Q: The target is a DUF883 family protein from unclassified Bartonella.

Target sequence: MAKENENTAEQADLEKQVADLRKDIAAIASTLSDLGSKKLNEAKDRAQTMYENARAQGDEALHEARDKLSQTQDSMCACVREKPMASLAIAAGIGFVLGQILRR

Starting minibinder: NNHDEEEKELIIELIIQTTFVIKKVERLIDELEKAGKPKYKELIKALKKMLRNLKAMLEIFIEALQ

Co-folded model of the target and the binder:
């Protein structure tokens, strides 16, 4: 009973977060493939490896996320690239991300 | 060159995307470690490996922008 409550809520939240991560990785891979630059081939290999490793790790938790990520990849390429901010956001974002990574 | 500028725009998008994913992965790892349940051990390990790859990719993208 208590296990069921905790598992249900935590499992749903975890599945959503994993699905979001795989979706984001697919978007990165898609943008990388648009570049075609050979000097980014290492980054492309790392993204593919991350996707496969994420798939292998929580079999049941990741199966539905993997399917949704593959389906969303085509749509998300157009949407995610639409976004973001200007070059100024990138400079600030880099410093912010490094600080966040070091913090945690 | 127009080609260089278009490539830089895509690289900037990659940096933004990778930065957001890094933050999400860090947050997820932190949440799973605080939960402390044994069933998350392998997922945490995989997420930490993913985080290392994301950081390496981010450095590659930043270098490519320069």
């Amino acid at each position: 009973m208590a296990k069921e409550n905790e598992n249900t809520a935590e499992q749903a939240d975890l599945e959503k977060q994993v699905a979001d991560l795989r979706k984001d990785i697919a978007a990165i891979a898609s943008t990388l493939s648009d570049l075609g630059s050979k000097k980014l081939n290492e980054a492309k290999d790392r993204a593919q490896t991350m996707y496969e490793n994420a798939r292998a790790q929580g079999d049941e938790a990741l199966h539905e996320a993997r399917d949704k990520l593959s389906q969303t990849q085509d749509s998300m390429c157009a949407c995610v690239r639409e976004k973001p901010m200007a070059s100024l956001a990138i400079a600030a974002g880099i410093g912010f991300v490094l600080g966040q990574i070091l913090r945690r | 060159n127009n080609h260089d500028e278009e490539e830089k725009e895509l690289i900037i998008e990659l940096i933004i995307q990778t930065t957001f994913v890094i933050k999400k992965v860090e947050r997820l790892i932190d949440e799973l470690e605080k939960a402390g349940k044994p069933k998350y051990k392998e997922l945490i390990k995989a997420l930490k490996k993913m985080l290392r790859n994301l950081k390496a990719m981010l450095e590659i993208f930043i270098e490519a922008l320069q």

A: All structures and binding effects here are computed by a structure prediction model, not measured.

Q: What does p.Lys39Gln + p.Ile62Leu do to the binder?

A: Predicted binding is about the same, so the starting design remains the baseline. Both swaps are in the binder's second helix. Lys39 only grazes target Asn7, and Gln39 finds no steady partner. Leu62 gains a contact with target Ile101, while the binder's Phe61 loses target Leu40.

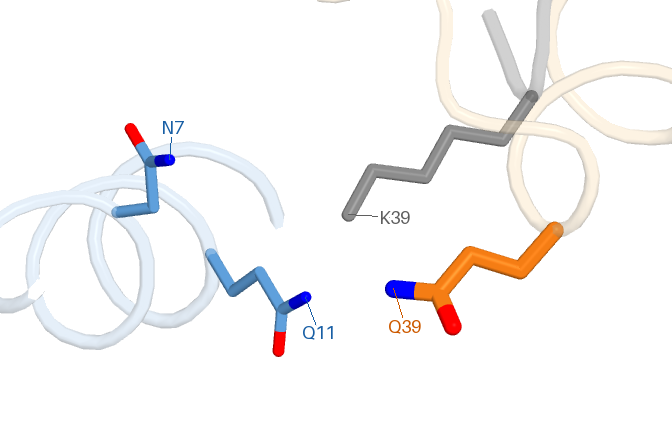
The p.Lys39Gln swap near target Asn7 and Gln11, with the old side chain gray, the new one orange and target residues blue. These views use one predicted model apiece and draw its polar contacts as dashes; the text goes by what most predictions agree on, which may be fewer bonds.

Q: What about p.Leu10Phe + p.Glu13Pro + p.Gln17Glu?

A: It is predicted to bind worse and is dropped. In the first helix, Leu10 rests on target Thr31, Asp34 and Leu35, Glu13 brushes Thr31, and Gln17 meets Ile28. The variant has no reliable pose. Proline may disrupt the helix, but the three effects cannot be separated.

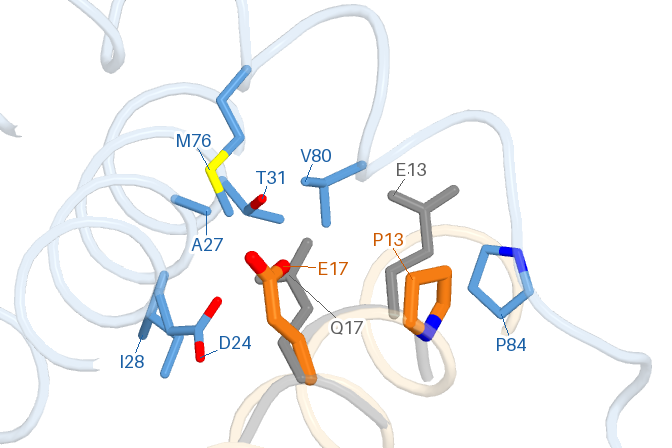
The p.Gln17Glu and p.Glu13Pro swaps, overlaid on the earlier pose near target Asp24, Ala27, Ile28 and Thr31.

Q: And p.Val21Thr + p.Asn53Lys?

A: Binding is predicted to be worse, with an uncertain pose, so the baseline stays. Val21 lies against target Asp24, and the binder's Asn53 hydrogen-bonds to target Arg46. Lysine would put a positive charge beside that arginine, a possible cause.

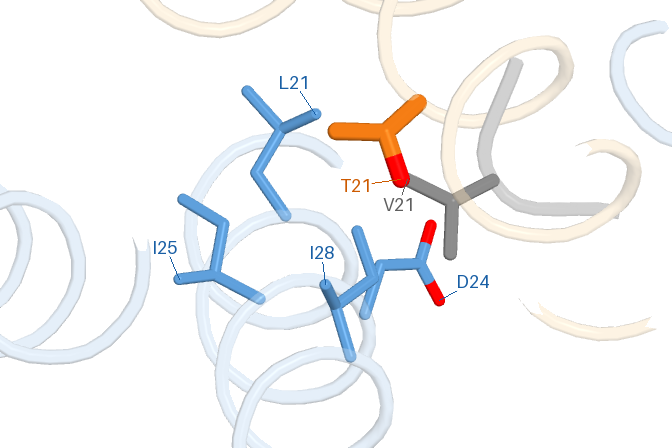
The p.Val21Thr swap among target Leu21, Asp24, Ile25 and Ile28.

Q: How does p.Asn1Ser + p.Glu7Asp fare?

A: This pair is predicted to bind better and becomes the baseline. Position 1 has no steady contact either way. Glu7 leans on target Leu35, whereas the shorter Asp7, in a shifted pose, also touches Leu40 and hydrogen-bonds to the backbone of Gly36 and Ser37. A short carboxylate seems to suit this target loop, though the swap is not tested alone.

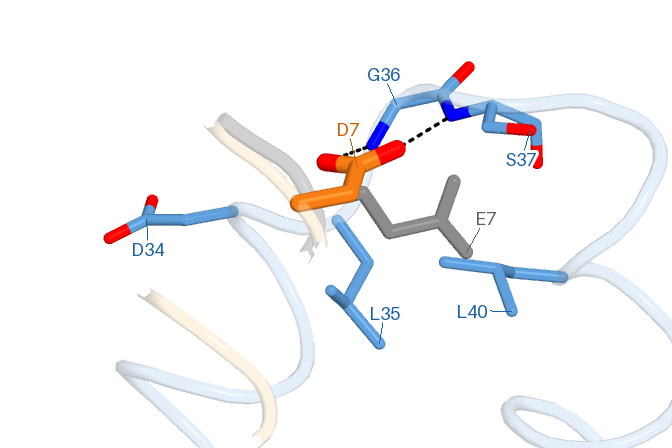
The p.Glu7Asp swap beside target Leu35, Gly36, Ser37 and Leu40, with the old binder overlaid on the new pose.

Q: What follows from p.Asp4Ser + p.Glu9Arg?

A: The prediction hardly moves, and neither is kept. Asp4 only skims target Ser37 and Lys39, while Ser4 and both residues at position 9 lack steady partners, so little appears to be at stake.

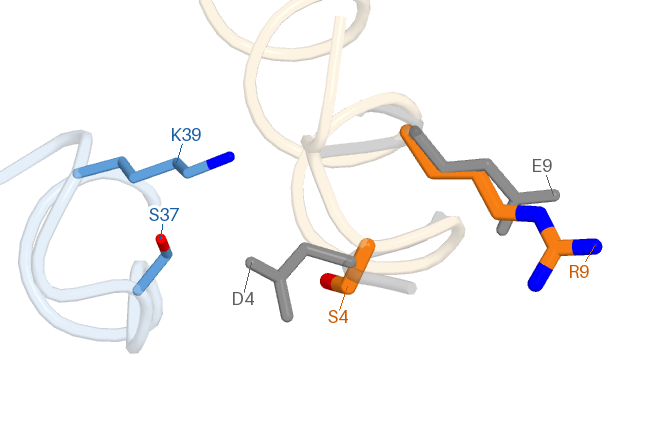
The p.Asp4Ser and p.Glu9Arg swaps, with target Ser37 and Lys39.

Q: Next is p.Arg27Ser + p.Leu47Arg.

A: That is predicted to bind far worse and is discarded, with no dependable pose. Arg27 touches target Ala86, and Leu47 sits at the edge of target Leu21 and Ala61. Forcing a charge into those nonpolar surroundings could be costly, although losing Arg27 may also matter.

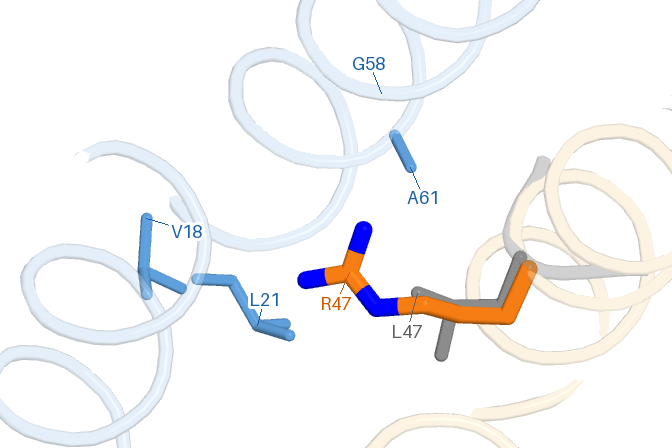
The p.Leu47Arg swap near target Val18, Leu21, Gly58 and Ala61.

Q: What happens with p.Glu31Gln + p.Leu32Ala + p.Glu42Gly?

A: Predicted binding is better, and all three enter the baseline. Glu31 has no steady contact, but Gln31 hydrogen-bonds to target Asp13 and Gln17 and lies against Leu14. A neutral amide plausibly approaches that aspartate more easily than another acid can. Ala32 gives up target Leu14, and position 42 still just grazes target Glu64. No swap earns sole credit.

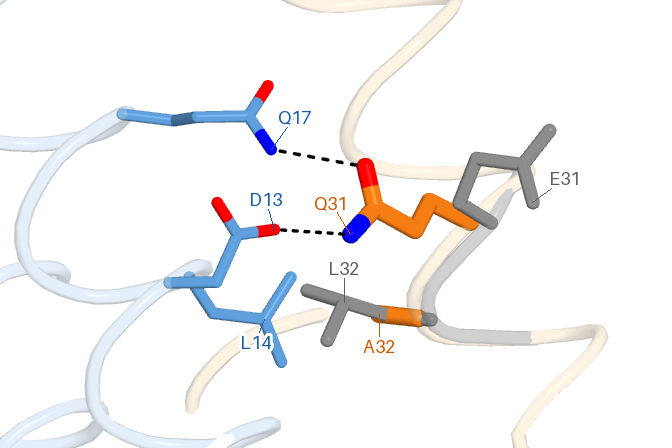
The p.Glu31Gln and p.Leu32Ala swaps by target Asp13, Leu14 and Gln17, with the old binder overlaid on the new pose.

Q: And p.Asp7Met + p.Gln17Val + p.Leu43Arg?

A: The model predicts far worse binding and cannot place the binder confidently, so the baseline holds. Methionine and valine cannot make the side-chain hydrogen bonds that Asp7 and Gln17 form with target Ser37 and Thr31. Arginine brings charge where Leu43 meets target Leu14 and Ala61. Any of these could contribute.

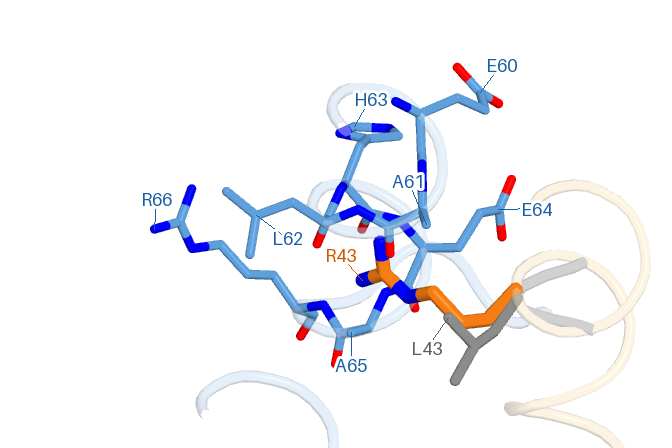
The p.Leu43Arg swap, overlaid on the earlier pose near target Glu60, Ala61, Glu64 and Ala65.

Q: What does p.Gln17Trp + p.Leu54Phe give?

A: It is predicted to bind worse and is set aside. Trp17 trades target Ile28 and the Thr31 hydrogen bond for a contact with Ala27. Phe54 keeps target Ala54 and adds Ile25. The pose shifts and contacts with target Val18 and Ala61 disappear, suggesting that the added bulk fits poorly.

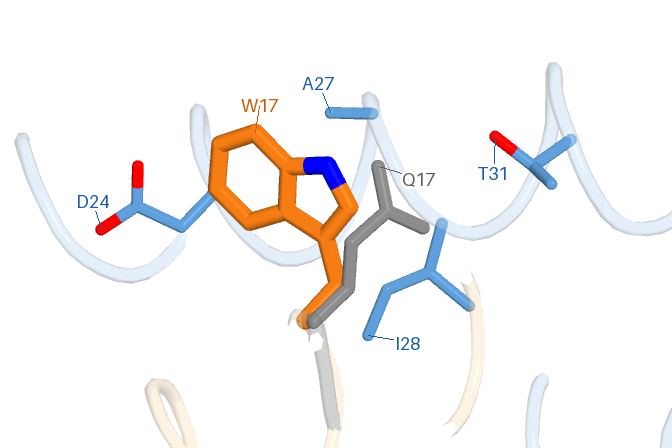
The p.Gln17Trp swap near target Asp24, Ala27, Ile28 and Thr31.

Q: How about p.Met57Ile + p.Phe61Tyr?

A: Worse binding is predicted, so neither stays. Met57 reaches target Ile28, Ala47, Met50 and Tyr51, while the branched Ile57 meets Ala43, Arg46 and Ala47 in a shifted pose. Phe61 rests on target Leu32 and Ala47, but Tyr61 makes only glancing contacts. Its hydroxyl may be unwelcome on this largely nonpolar patch.

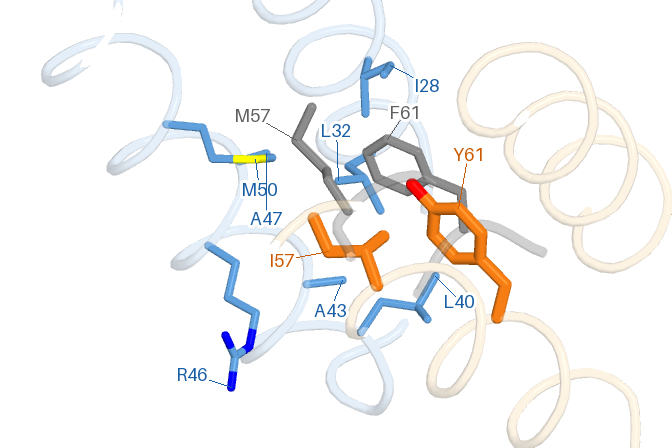
The p.Met57Ile and p.Phe61Tyr swaps among target Ile28, Leu32, Ala43, Ala47 and Met50.

Q: What comes of p.Glu13Met + p.Asn53Ile?

A: This step is predicted to bind worse and is not kept. Met13 touches target Thr31 as Glu13 does. The binder's Asn53 hydrogen-bonds to the target's Asn53 and Gln57, whereas isoleucine holds no steady contact, and the pose moves. Losing the amide is the likelier explanation.

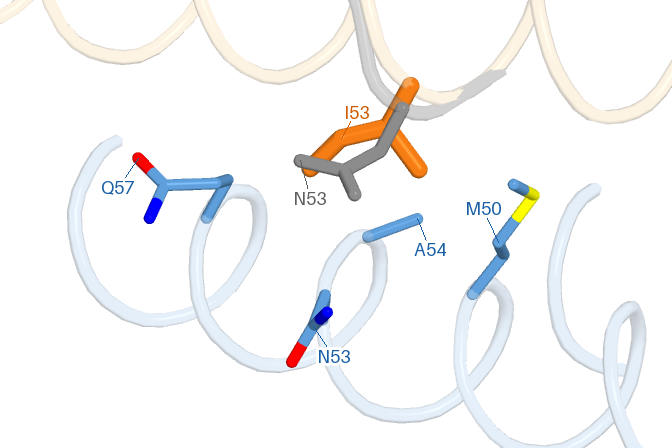
The p.Asn53Ile swap facing target Met50, Asn53, Ala54 and Gln57.

Q: And p.Pro38Lys + p.Glu59Arg?

A: Binding is predicted to be essentially unchanged, and so is the baseline. Neither position steadily touches the target, before or after. Nearby, the binder's Lys39 takes over from Lys37 in pairing with target Asn7 and Glu10, apparently an even trade.

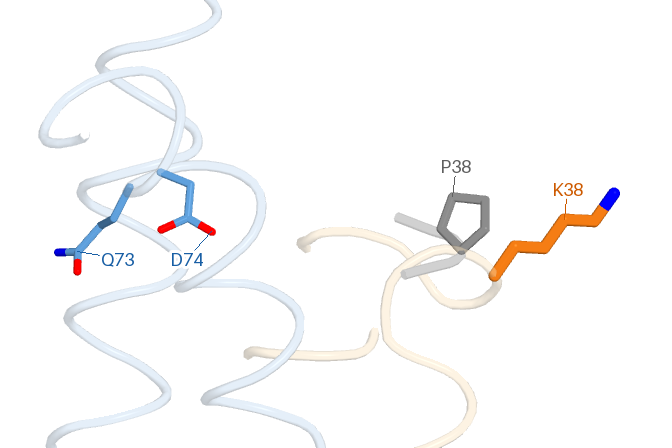
The p.Pro38Lys swap, with target Gln73 and Asp74.

Q: What is the effect of p.Glu6Arg + p.Lys45Arg?

A: The variant is predicted to bind better and takes over as the baseline. Glu6 has no steady partner, Arg6 merely brushes target Asp34, and position 45 stays unengaged. Swapping a negative charge for a positive one near an aspartate may help, but the contacts do not really explain the gain.

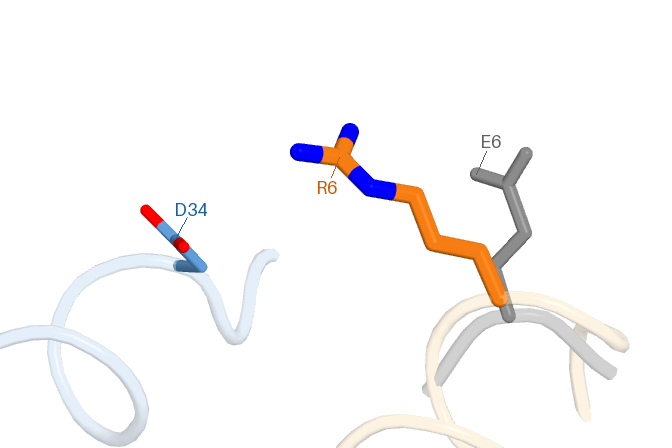
The p.Glu6Arg swap near target Asp34.

Q: What about p.Glu13Ser + p.Gly42Tyr + p.Lys49Leu?

A: These are predicted to bind worse and are dropped. Ser13 barely reaches target Thr31, which Glu13 lies against. Tyr42 only skims target Glu64, as glycine does, and Leu49 keeps the lysine's contact with target Gln57. Removing a positive charge near target Glu60 might hurt, but the cause is unclear.

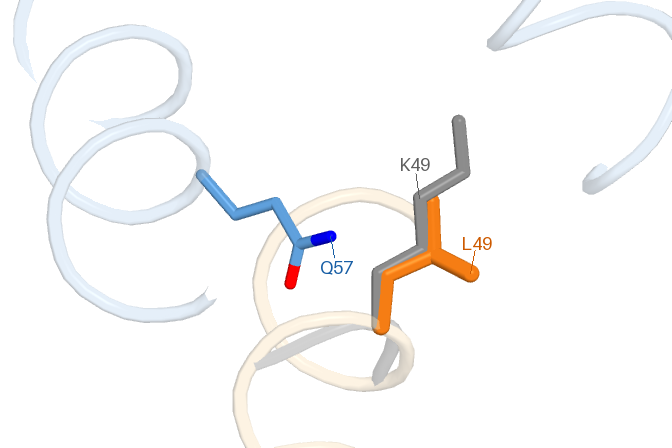
The p.Lys49Leu swap beside target Gln57, with the old binder overlaid on the new pose.

Q: And p.Leu10Phe + p.Asn53Tyr + p.Met57Phe?

A: Far worse binding is predicted, with no trustworthy pose, and the baseline stands. Rings replace Leu10 against target Leu35, the binder's Asn53 with its hydrogen bonds, and the flexible Met57 against target Met50 and Tyr51. Crowding at these close-fitting sites is a reasonable guess.

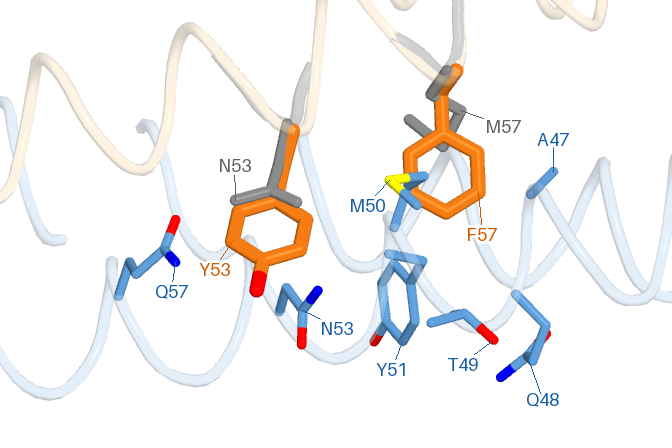
The p.Asn53Tyr and p.Met57Phe swaps, overlaid on the earlier pose near target Ala47, Met50, Tyr51, Asn53 and Gln57.

Q: How does p.Val21Thr + p.Lys37Pro compare?

A: It is predicted to bind about as well, and is not adopted. Thr21, similar in shape to valine, keeps the contact with target Asp24. Pro37, in the binder's loop, gives up a salt bridge to target Glu10, which therefore looks dispensable. Tolerance of Thr21 here points toward Lys53 as the problem in the earlier pairing.

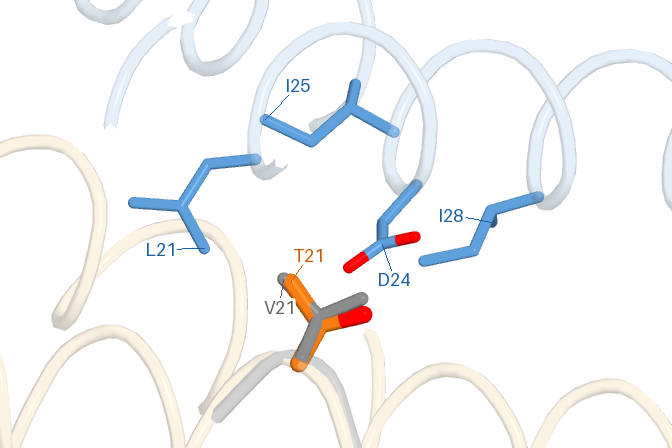
The p.Val21Thr swap beside target Leu21, Asp24, Ile25 and Ile28.

Q: What about p.Leu10Phe + p.Lys37Pro + p.Ala56Arg?

A: Predicted binding is worse, so the baseline remains. Phe10 keeps target Asp34 but loses Leu35. Pro37 again lacks the salt bridge, and Arg56 touches target Met50 as alanine does. Every variant carrying Phe10 fares worse, which makes it a suspect without clearing Arg56.

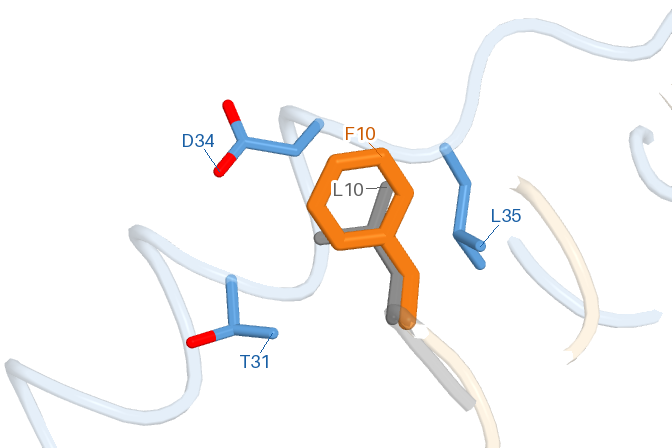
The p.Leu10Phe swap near target Thr31, Asp34 and Leu35.

Q: And p.Ile11Leu + p.Lys41Arg + p.Ala56Gly?

A: This is predicted to bind better and becomes the baseline. Leu11 keeps the contact with target Leu35, and position 41 still has no steady partner. Gly56 barely meets target Met50, while the binder's Asn53 and Ile60 now settle against it, perhaps using the freed space. The binder's Met57 loses target Ile28 and Ala47, however, and no swap is isolated.

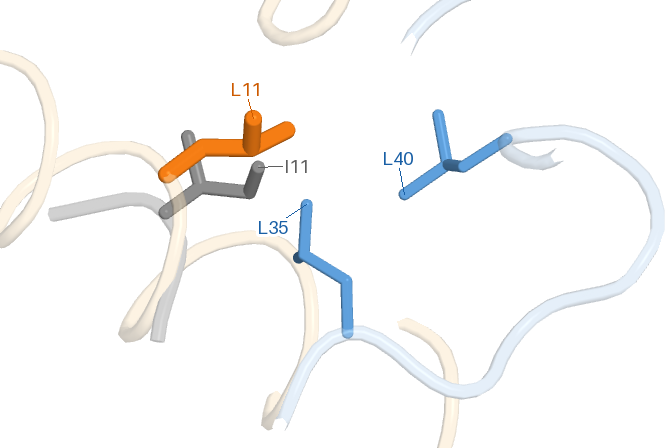
The p.Ile11Leu swap near target Leu35 and Leu40.

Q: Which design is best overall?

A: That one, which is predicted to bind far better than the start, with a confidently modelled interface. It carries p.Asn1Ser + p.Glu6Arg + p.Glu7Asp + p.Ile11Leu + p.Glu31Gln + p.Leu32Ala + p.Lys41Arg + p.Glu42Gly + p.Lys45Arg + p.Ala56Gly.

Its sequence is: SNHDERDKELLIELIIQTTFVIKKVERLIDQAEKAGKPKYRGLIRALKKMLRNLKGMLEIFIEALQ

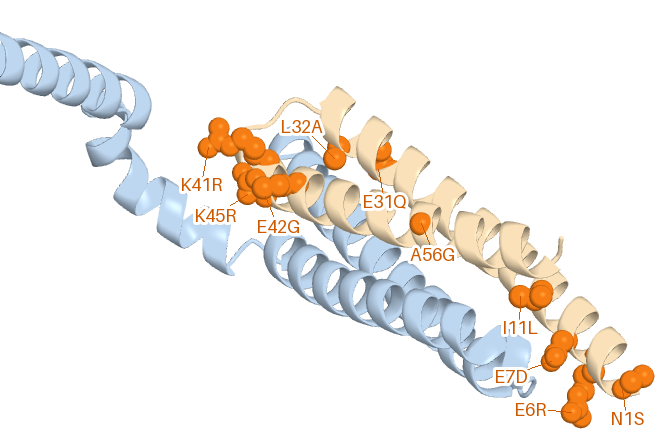
The whole final complex, with the target pale blue, the binder pale orange and side chains that differ from the start as orange spheres.

Q: What does this target want from a binder?

A: The predictions favor two helices with moderately sized nonpolar side chains along the target's helical faces. The binder's Leu10, Leu11 and Leu14 gather around target Leu35, while Val25, Leu28 and Leu43 cover the stretch from target Leu14 to Leu21. The binder's Met50, Leu54, Met57, Ile60 and Phe61 extend the packing over target Ile25, Leu32, Ala47, Met50 and Ala54.

They also favor well-placed polar groups: the binder's Asp7 at the target loop around Ser37, Gln17 at target Thr31, Gln31 at target Asp13 and Gln17, and Asn53 at the target's Asn53 and Gln57. The binder's Lys24 and Lys49 pair with target Asp24 and Glu60.

They disfavor variants with aromatic bulk at binder positions 10, 17, 53 or 57, arginine at 43 or 47, proline at 13, or the loss of the amide at 17 or 53. Since every step combines swaps, these are patterns across variants rather than separate effects of each residue.